How does one small protein hold a surface that is greasy in one place and acidic right beside it? Oily side chains want oily partners, while acids want hydrogen bonds or positive charge, and a binder here must offer both within a few residues.

The surface belongs to the regulatory protein YeiL from Tissierellia, and the sequence shown may be only one domain of it. The binder is a nanobody, numbered sequentially along its chain. Structures and binding outcomes alike are computed here, and none of them is a laboratory result.

Target, YeiL: MKQIFDKEEIRRCLAESDFESCFSFSIKEDVRLYFADKGDNILKEGEKSDGFLYYMVSGRAKLFCSLSNGKTSLLDFLHKDSFIGELELLSVRKTTMGVKALSPCFLLAMPIEKYRSRLLSDACFLQILCMTLAKKEEKRIHAISSTQGFPLANRLAHFVLFAAIDGSYTELNTDASAYLGVSYRHLTQVLGEFTQYGYLKRVQGGYIITNEQALKLLADELNVE
Starting nanobody: EVQLQESGGGLVQAGGSLRLSCAASGSISSYYGVGWYRQAPGKQREVVAVITNRGRAFYVDSVKGRFTISRDNAKNTVYLQMNSLKPEDTAVYYCNVENKDGLPLAEWGKGTLVTVSS

Backbone model:
């Protein structure tokens, strides 16, 4: 990850994001801008917190951790307006989970220690943070319920729609199988069925969505409503 | 393995209605769901609607509000009520169960032809 010092770029990124509106006080004096290219580590897993709260202005990233069995677990996707480092701010974790860029990313950052007292007493920020955490909890409840109650095709269709960028699905089968809690062989079998039925088309480096309505219908079966 | 037979197709004018039937040779309650599919000439077979074993119905956008999928477990039969039919609904219609992975069985019936004239 590379720090950008150009004040015009920092101003542009602040103007293009809601980061400043998260706080009832100014962060302009200490705000930083970072660029992460595709494949860069935004946070390396297991390292001590670097003492910054990050906010994604643009791009896509994935959140992951290593399991005790040595396998990697994909935990979430991060996008525009996502926080990174909020658990470390709240003192829930001392070491970071891994965050890796999936596309070019711009990130705004602010120091935690200088502002910790103000952050933890800022009703505006705390409301936004609580809402962020509540949305993450709702997503986790849905994922756990889906794994226990629904066939793989439903869960895979939802994952493909969630992970695709502009109709292109390029997730590694190892990451997808870990996320969905199934074997690599079972995942590739159902991906093959999706291709055979014309839901996906195999291309160099992944798949393109060729029948979004079929995938959406399968994914909608997961909704509790 | 259950066998499914489609019926109820025919020729109908635009704005008309048809009711398709999907009769099963055995219990359909052990399957996750039953879907209706259609294949227009020169196109791939596409899903139209699914009804789950709990009775929840799902539809593609092109048929929402016009088509209704329903099931009668006592008769092992699934229906597709098609109202306000349009020429673009012209296709061979198939039904199939969803297996343990949520996918249709590999074997398909002969289907039932629906032709909607303008």
């Amino acid at each position: 990850m590379k720090q950008i010092f150009d004040k015009e770029e920092i101003r542009r990124c602040l103007a293009e994001s809601d980061f400043e509106s998260c706080f009832s006080f100014s962060i302009k004096e200490d705000v930083r801008l970072y660029f992460a290219d595709k494949g860069d580590n935004i946070l390396k897993e297991g390292e001590k917190s670097d003492g910054f709260l990050y906010y994604m202005v643009s791009g896509r990233a994935k959140l992951f951790c290593s399991l005790s069995n040595g396998k990697t677990s994909l935990l979430d996707f991060l996008h525009k307006d996502s926080f990174i480092g909020e658990l470390e701010l709240l003192s829930v974790r001392k070491t970071t989970m891994g965050v890796k860029a999936l596309s070019p990313c711009f990130l705004l950052a602010m120091p935690i220690e200088k502002y910790r007292s103000r952050l933890l007493s800022d009703a505006c920020f705390l409301q936004i943070l609580c809402m962020t955490l509540a949305k993450k909890e709702e997503k986790r409840i849905h994922a756990i319920s889906s794994t226990q109650g629904f066939p793989l095709a439903n869960r895979l269709a939802h994952f493909v729609l969630f992970a695709a960028i502009d109709g292109s699905y390029t997730e590694l089968n190892t990451d997808a199988s870990a996320y969905l809690g199934v074997s690599y062989r079972h995942l590739t079998q159902v991906l093959g069925e999706f291709t055979q039925y014309g839901y996906l088309k195999r291309v160099q480096g992944g798949y393109i969505i060729t029948n979004e309505q079929a995938l959406k219908l399968l994914a909608d079966e997961l909704n509790v409503e | 393995e259950v066998q499914l037979q489609e019926s109820g197709g025919g020729l109908v004018q635009a704005g008309g209605s048809l009711r398709l039937s999907c009769a099963a040779s055995g219990s359909i309650s052990s399957y996750y769901g039953v879907g209706w599919y259609r294949q227009a000439p020169g196109k791939q077979r596409e899903v139209v609607a699914v009804i789950t074993n709990r009775g929840r119905a799902f539809y593609v956008d092109s048929v929402k509000g016009r088509f209704t999928i329903s099931r009668d477990n006592a008769k092992n039969t699934v229906y597709l009520q098609m109202n306000s039919l349009k020429p673009e609904d012209t296709a061979v219609y198939y039904c199939n169960v969803e297996n343990k992975d949520g996918l249709p069985l590999a074997e398909w019936g002969k289907g039932t032809l629906v032709t909607v004239s303008s």

On the target, A153, F194, Y197, A214 and L217 supply the greasy ground, E193, D220 and E221 the acids, and H186 and Q213 further polar groups. The starting design reaches them with all three CDR loops and some framework. Each step below is compared with the working design, meaning the best one so far.

## L103I + P104F + L105M

Problem: Three neighbours in the binder's CDR3 change together, all to other nonpolar residues. Does the L103I + P104F + L105M variant outperform the working design at binding?

Solution: No, it is predicted to underperform, and the working design stays. There, L103 nestles against the target's A153, E193, F194 and Y197, P104 rests on Y197 and hydrogen-bonds to it through its own backbone, and L105 only grazes Y197. The model cannot place the variant reliably, so its new contacts are unknown. Perhaps the altered side-chain shapes no longer suit the ground around Y197, but the three mutations cannot be separated.

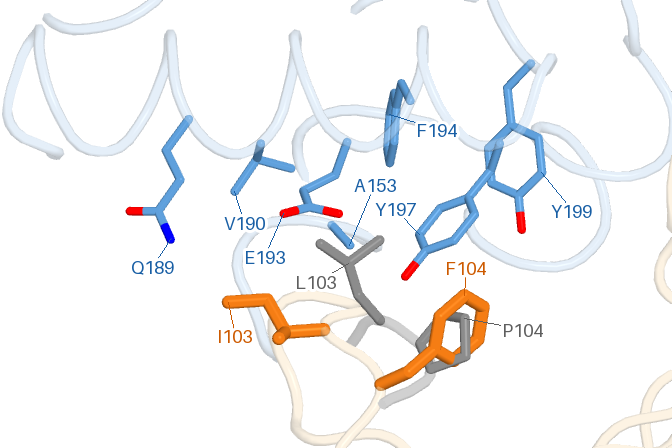
Close-up of L103I and P104F laid onto the earlier design's pose, with old side chains gray, new ones orange, and target residues including A153, F194 and Y197 blue. These views use one predicted model apiece and draw its polar contacts as dashes; the discussion ignores those that don't recur across predictions.

## Y32I + F58K + D101Y

Problem: Now one mutation falls in each CDR: Y32I in CDR1, F58K in CDR2, D101Y in CDR3. Up, down, or flat: how does the variant affect binding?

Solution: Down, by prediction, so the working design is kept. In it, Y32 covers the target's P151, and F58 lies against L217, D220 and E221. D101 hydrogen-bonds to H186, touches V190, and shares a backbone-to-backbone hydrogen bond with A153. The variant has no dependable modelled position. One likely cost is the loss of D101's acid group beside H186, though this step alone cannot prove it.

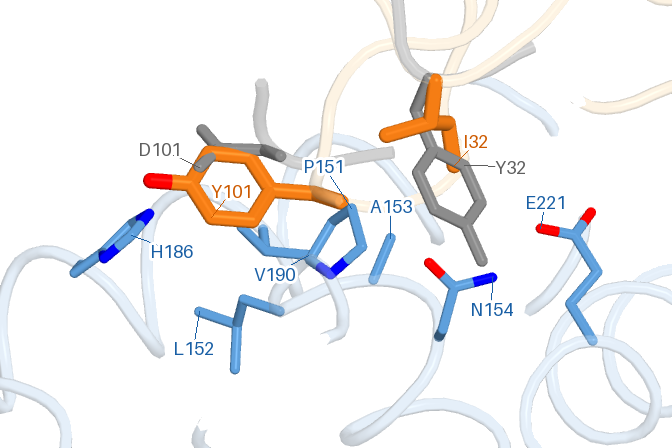
Close-up of Y32I and D101Y laid onto the earlier design's pose, with target residues including P151, A153, H186 and V190.

## V50L + F58I

Problem: Two greasy CDR2 residues are exchanged for other greasy ones. Does V50L + F58I compromise binding?

Solution: No, predicted binding is intact, about level with before, and the working design does not change. V50 touches L217; L50 touches L217 and also E221. I58 keeps all three of F58's neighbours, L217, D220 and E221, while the binder's R56 gains a hydrogen bond to the backbone of D220. The likely reason for so little change is that nonpolar character is preserved at both positions.

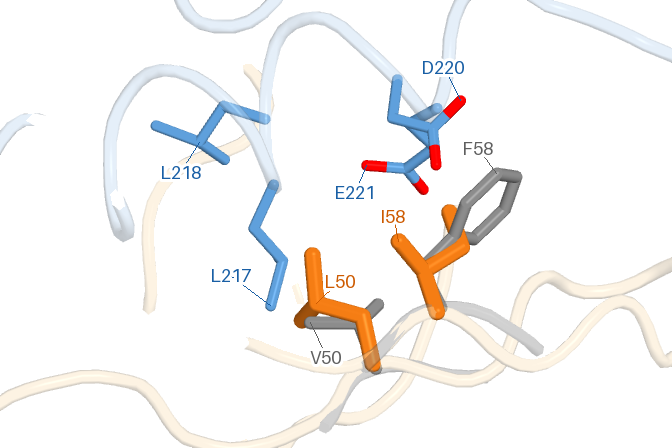
Close-up of V50L and F58I, with target residues L217, L218, D220 and E221.

## Y32V + G102E

Problem: CDR1 trades an aromatic ring for a small branched chain, and CDR3 trades its smallest residue for a charged one. Does the Y32V + G102E variant outperform the working design?

Solution: No, it is predicted to underperform, and it is set aside. Y32 had rested on P151, and G102 had only skimmed P151, A153, N154 and L218. No trustworthy placement of the variant emerges. A charged glutamate may be poorly suited to such mostly nonpolar surroundings, but Y32V could equally be responsible.

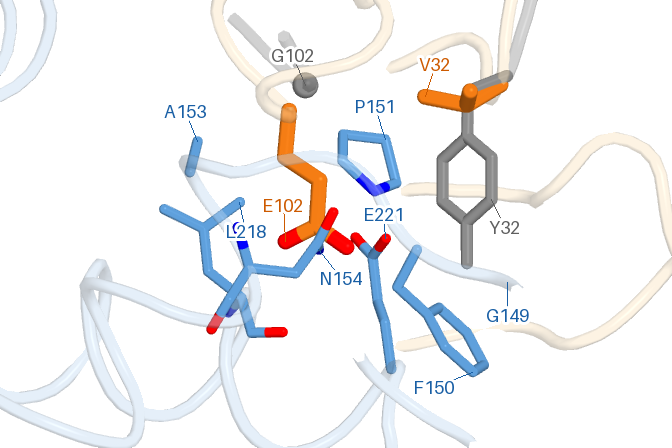
Close-up of Y32V and G102E laid onto the earlier design's pose, with target residues including P151, A153, N154 and L218.

## D101Y

Problem: Here a CDR3 mutation seen earlier in company returns by itself. Up, down, or flat: what does D101Y do to binding?

Solution: Down, again as a prediction, and the working design stands. With nothing else altered, the loss belongs to this position. D101 had hydrogen-bonded to H186, touched H186 and V190, and paired backbone to backbone with A153; for Y101 the model offers no reliable arrangement. The inference is that a bulky, neutral tyrosine cannot replace a compact acid beside H186.

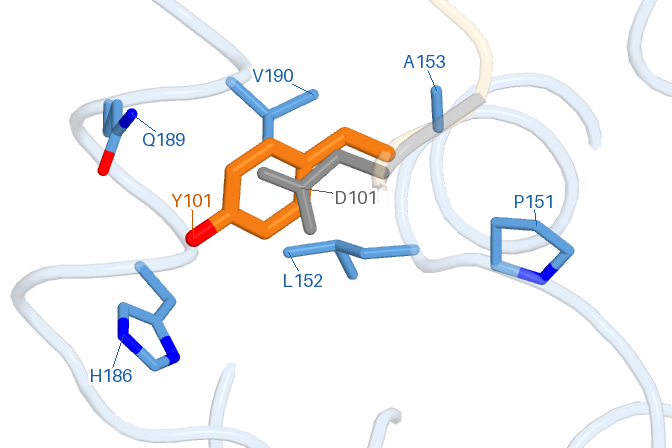
Close-up of D101Y, with target residues including A153, H186 and V190.

## Y32I + R56N + G102I

Problem: CDR1 loses its aromatic ring, CDR2 loses a positive charge, and CDR3 gains bulk. Does Y32I + R56N + G102I compromise binding?

Solution: Yes, binding is predicted to be compromised, and the working design remains. It had Y32 against P151, R56 hydrogen-bonded through its side chain to the backbone of N223, and G102 lightly brushing P151, A153, N154 and L218. The variant's own contacts cannot be read with confidence. Asparagine is shorter than arginine and may not reach N223's backbone, yet any of the three mutations could be the costly one.

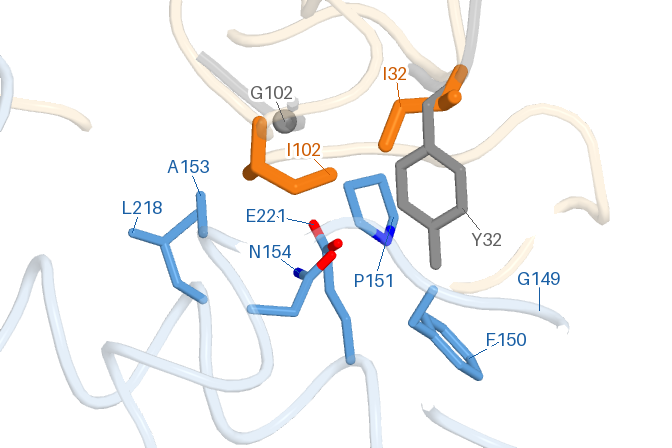
Close-up of Y32I and G102I, with target residues including P151, A153, N154 and L218.

## Y32F

Problem: What if CDR1 keeps the ring at position 32 and gives up only the hydroxyl group? Does the Y32F variant outperform the working design at binding?

Solution: No, the two are predicted to perform alike, so Y32 stays. Y32 lies against P151, and F32 does the same. The hydroxyl makes no hydrogen bond to the target in this working design, which probably explains why losing it costs so little.

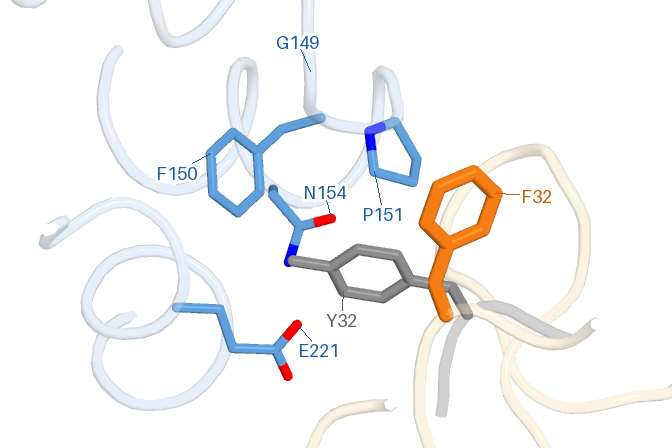
Close-up of Y32F, with target residues including P151, N154 and E221.

## Y32N + T52M + R56T

Problem: CDR1 takes a small polar residue, while CDR2 takes a greasy one at 52 and a short neutral one at 56. Up, down, or flat: how does the variant affect binding?

Solution: Down, the model predicts, and the working design holds. Before the change, Y32 covers P151, T52 only just meets E221, and R56 hydrogen-bonds to the backbone of N223. Afterwards no contact can be assigned with confidence. Threonine lacks arginine's length and charge, a plausible loss at 56, but the blame cannot be divided among the three.

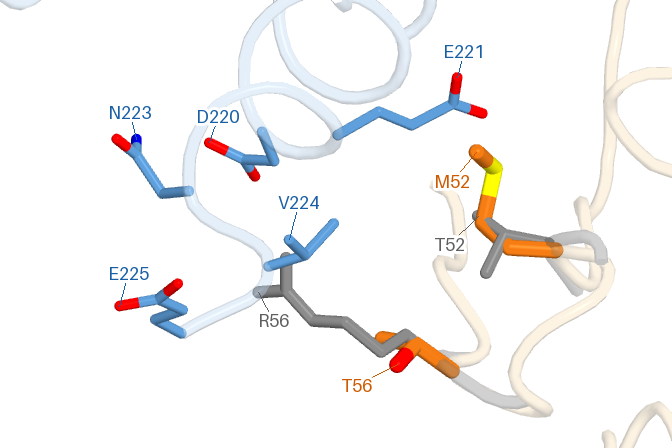
Close-up of T52M and R56T, with target residues including D220, E221 and N223.

## D101T + G102S

Problem: Two adjacent CDR3 residues become small and polar. Does D101T + G102S compromise binding?

Solution: Yes, the prediction is weaker binding, and the working design is retained. D101 had its hydrogen bond to H186 and its backbone pairing with A153, while G102 made only glancing contact nearby. The variant cannot be positioned reliably. Threonine can hydrogen-bond but carries no negative charge, which may matter beside H186; G102S leaves some doubt.

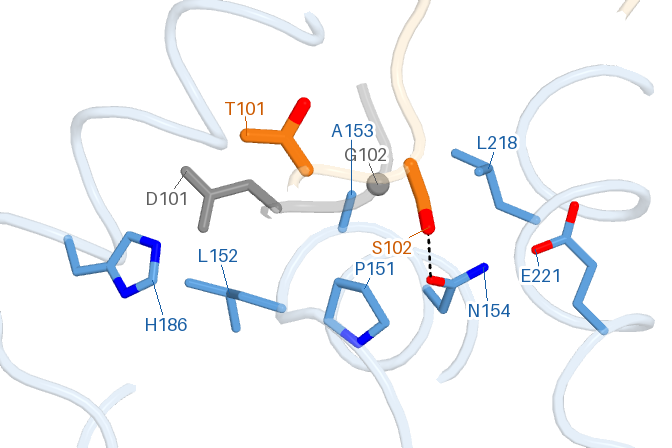
Close-up of D101T and G102S, with target residues including P151, A153 and H186.

## V34A + T52N

Problem: V34A trims a CDR1 residue, and T52N puts an amide into CDR2. Does the V34A + T52N variant outperform the working design?

Solution: Yes, it is predicted to outperform, and it becomes the working design. Position 34 has no steady target contact before or after. T52 had only just met E221, whereas N52 hydrogen-bonds to it and rests against it. Y32 also gains a hydrogen bond to E221, and the binder's E98 no longer sits near that like-charged residue. L103 gives up its contact with Y197. The likely benefit is better polar company for E221's acid group, though the two mutations arrive together.

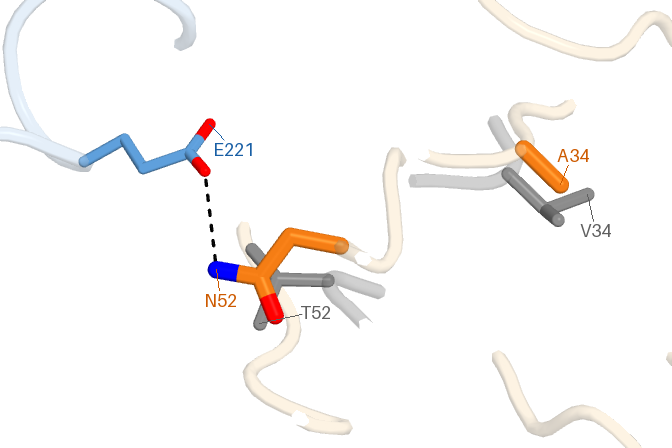
Close-up of V34A and T52N, with target residue E221.

## P104W

Problem: A single CDR3 proline becomes the largest aromatic residue. Up, down, or flat: how does P104W affect binding?

Solution: Down, and by a large predicted margin, so P104 stays. The proline sits against Y197; the tryptophan gets no reliable placement. Since this is the only mutation, position 104 carries the loss. Tryptophan is probably too bulky for the space that proline fills.

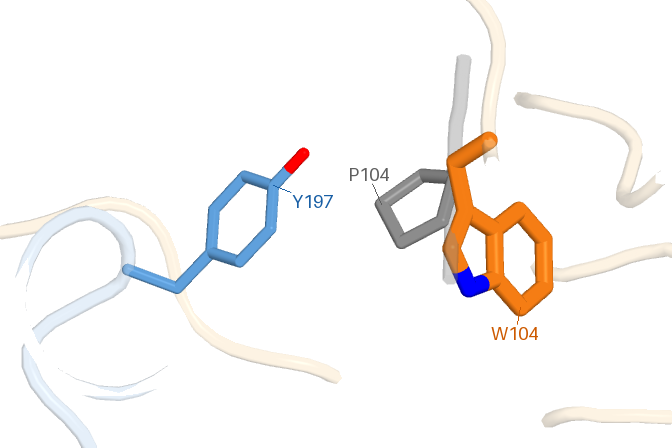
Close-up of P104W laid onto the earlier design's pose, with target residue Y197.

## F58N + Y59F + L105P

Problem: CDR2 swaps a greasy ring for an amide at 58 and drops a hydroxyl at 59, while CDR3 takes a proline at 105. Does F58N + Y59F + L105P compromise binding?

Solution: It doesn't; predicted binding is stronger, and all three mutations are carried forward. F58 had touched L217, D220 and E221. N58 keeps D220 and hydrogen-bonds to E221. R56 now hydrogen-bonds to the backbone of D220 and E221, while L103 loses V190. Positions 59 and 105 graze L217 and Y197 just as before. Polar groups probably suit this acidic edge better than a phenyl ring, but the credit is shared.

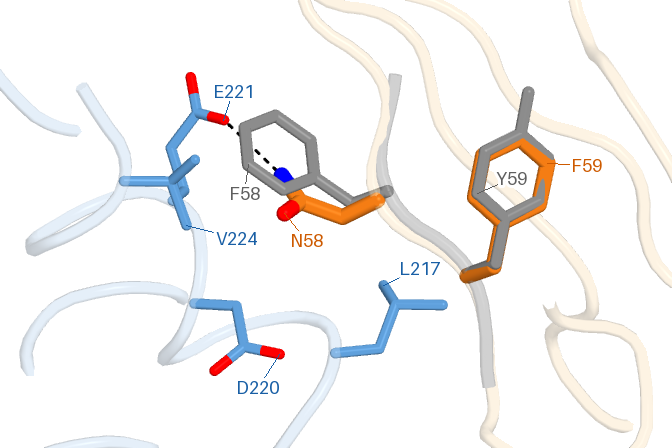
Close-up of F58N and Y59F, with target residues L217, D220, E221 and V224.

## R56N + D101E + G102A

Problem: CDR2 loses an arginine, and CDR3 gains one extra carbon at each of two positions. Does the R56N + D101E + G102A variant outperform the working design?

Solution: No, it is predicted to underperform badly, and the working design is unchanged. R56 had held the backbone of D220 and E221; D101 had held H186 and A153, despite lying near the like-charged E193. None of the replacements can be placed with confidence. Glutamate keeps the charge but is longer, so size may matter at 101 too, although R56N or G102A could also contribute.

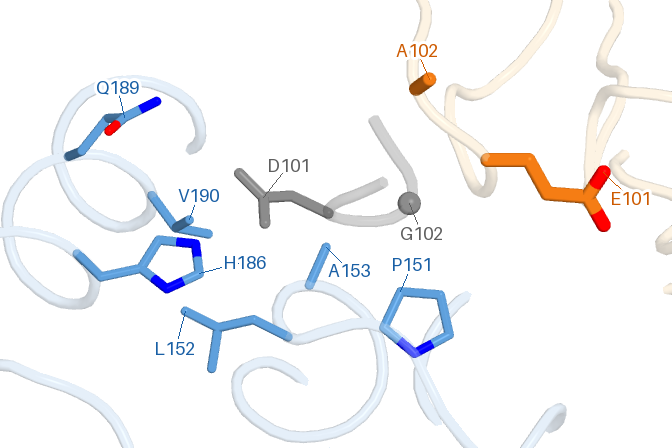
Close-up of D101E and G102A laid onto the earlier design's pose, with target residues including A153, H186 and V190.

## E98L

Problem: One CDR3 acid becomes a greasy leucine. Up, down, or flat: how does E98L affect binding?

Solution: Up, as the model predicts, and L98 joins the working design. Neither E98 nor L98 has a steady target contact, so the contacts do not explain the gain. Removing a negative charge from a binder that faces several acids may help, but that is only an inference.

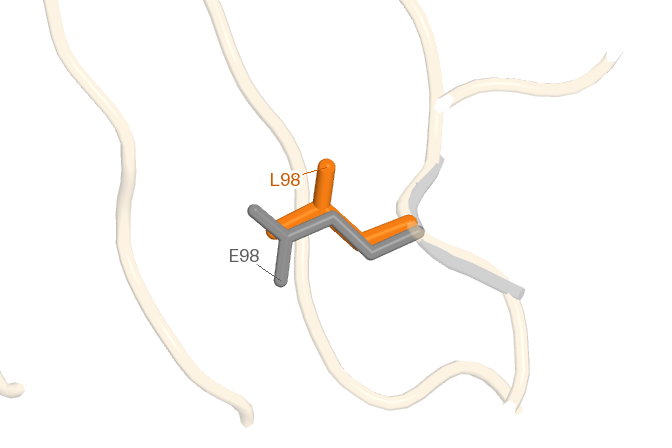
Close-up of E98L, where no target residue is close enough to be drawn.

## N58R + K100P

Problem: CDR2 gains a positive charge at 58, while CDR3 gives one up at 100. Does N58R + K100P compromise binding?

Solution: No, predicted binding is intact but no better, so N58 and K100 stay. N58 touches L217 and D220 and hydrogen-bonds to E221. R58 forms a salt bridge with E221 and hydrogen-bonds to the backbone of L217 and D220. Position 100 merely grazes P151 either way. Elsewhere, Q44 loses its hydrogen bond to Y197's backbone and R56 its contact with N223, losses that may offset the new salt bridge.

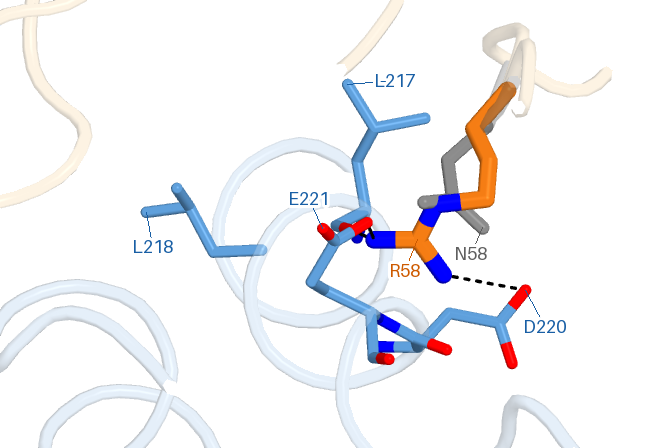
Close-up of N58R, with target residues L217, L218, D220 and E221.

## What this target wants

The best design overall is the one reached with E98L. It carries V34A, T52N, F58N, Y59F, E98L and L105P, and is predicted to bind far better than the start, through an interface modelled with moderate confidence.

Final nanobody: EVQLQESGGGLVQAGGSLRLSCAASGSISSYYGAGWYRQAPGKQREVVAVINNRGRANFVDSVKGRFTISRDNAKNTVYLQMNSLKPEDTAVYYCNVLNKDGLPPAEWGKGTLVTVSS

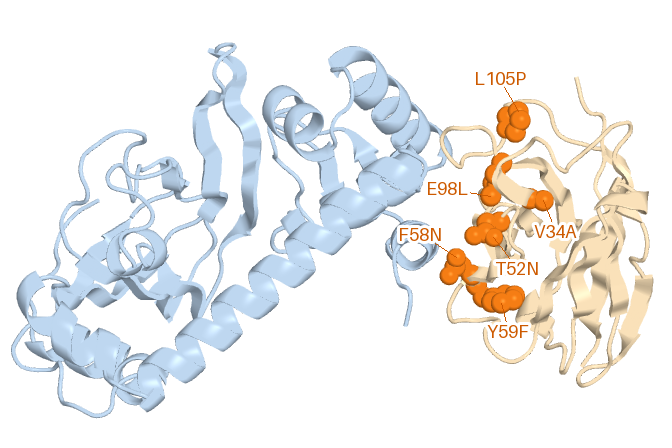
The whole final complex, target pale blue and binder pale orange, with the side chains that differ from the start as orange spheres.

What do the predictions favor? At 101, a compact acid facing H186: tyrosine alone loses, and threonine and glutamate lose in company. At 104, proline against Y197, since tryptophan alone loses heavily. At 32, an aromatic ring over P151: phenylalanine matches tyrosine, while isoleucine, valine and asparagine appear only in losing combinations.

Around D220 and E221, they favor polar groups. Asparagine at 52 and 58 arrives with gains, though never alone, and 58 also seems to tolerate isoleucine or arginine. Arginine at 56 is worth keeping, because asparagine and threonine there occur only in losing groups. Glycine at 102 deserves the same caution, as every replacement loses, always alongside another mutation. At 98, leucine is favored over glutamate, for reasons the contacts do not show.

What is best avoided, then, is bulk at 101 or 104, and a negative charge at 98.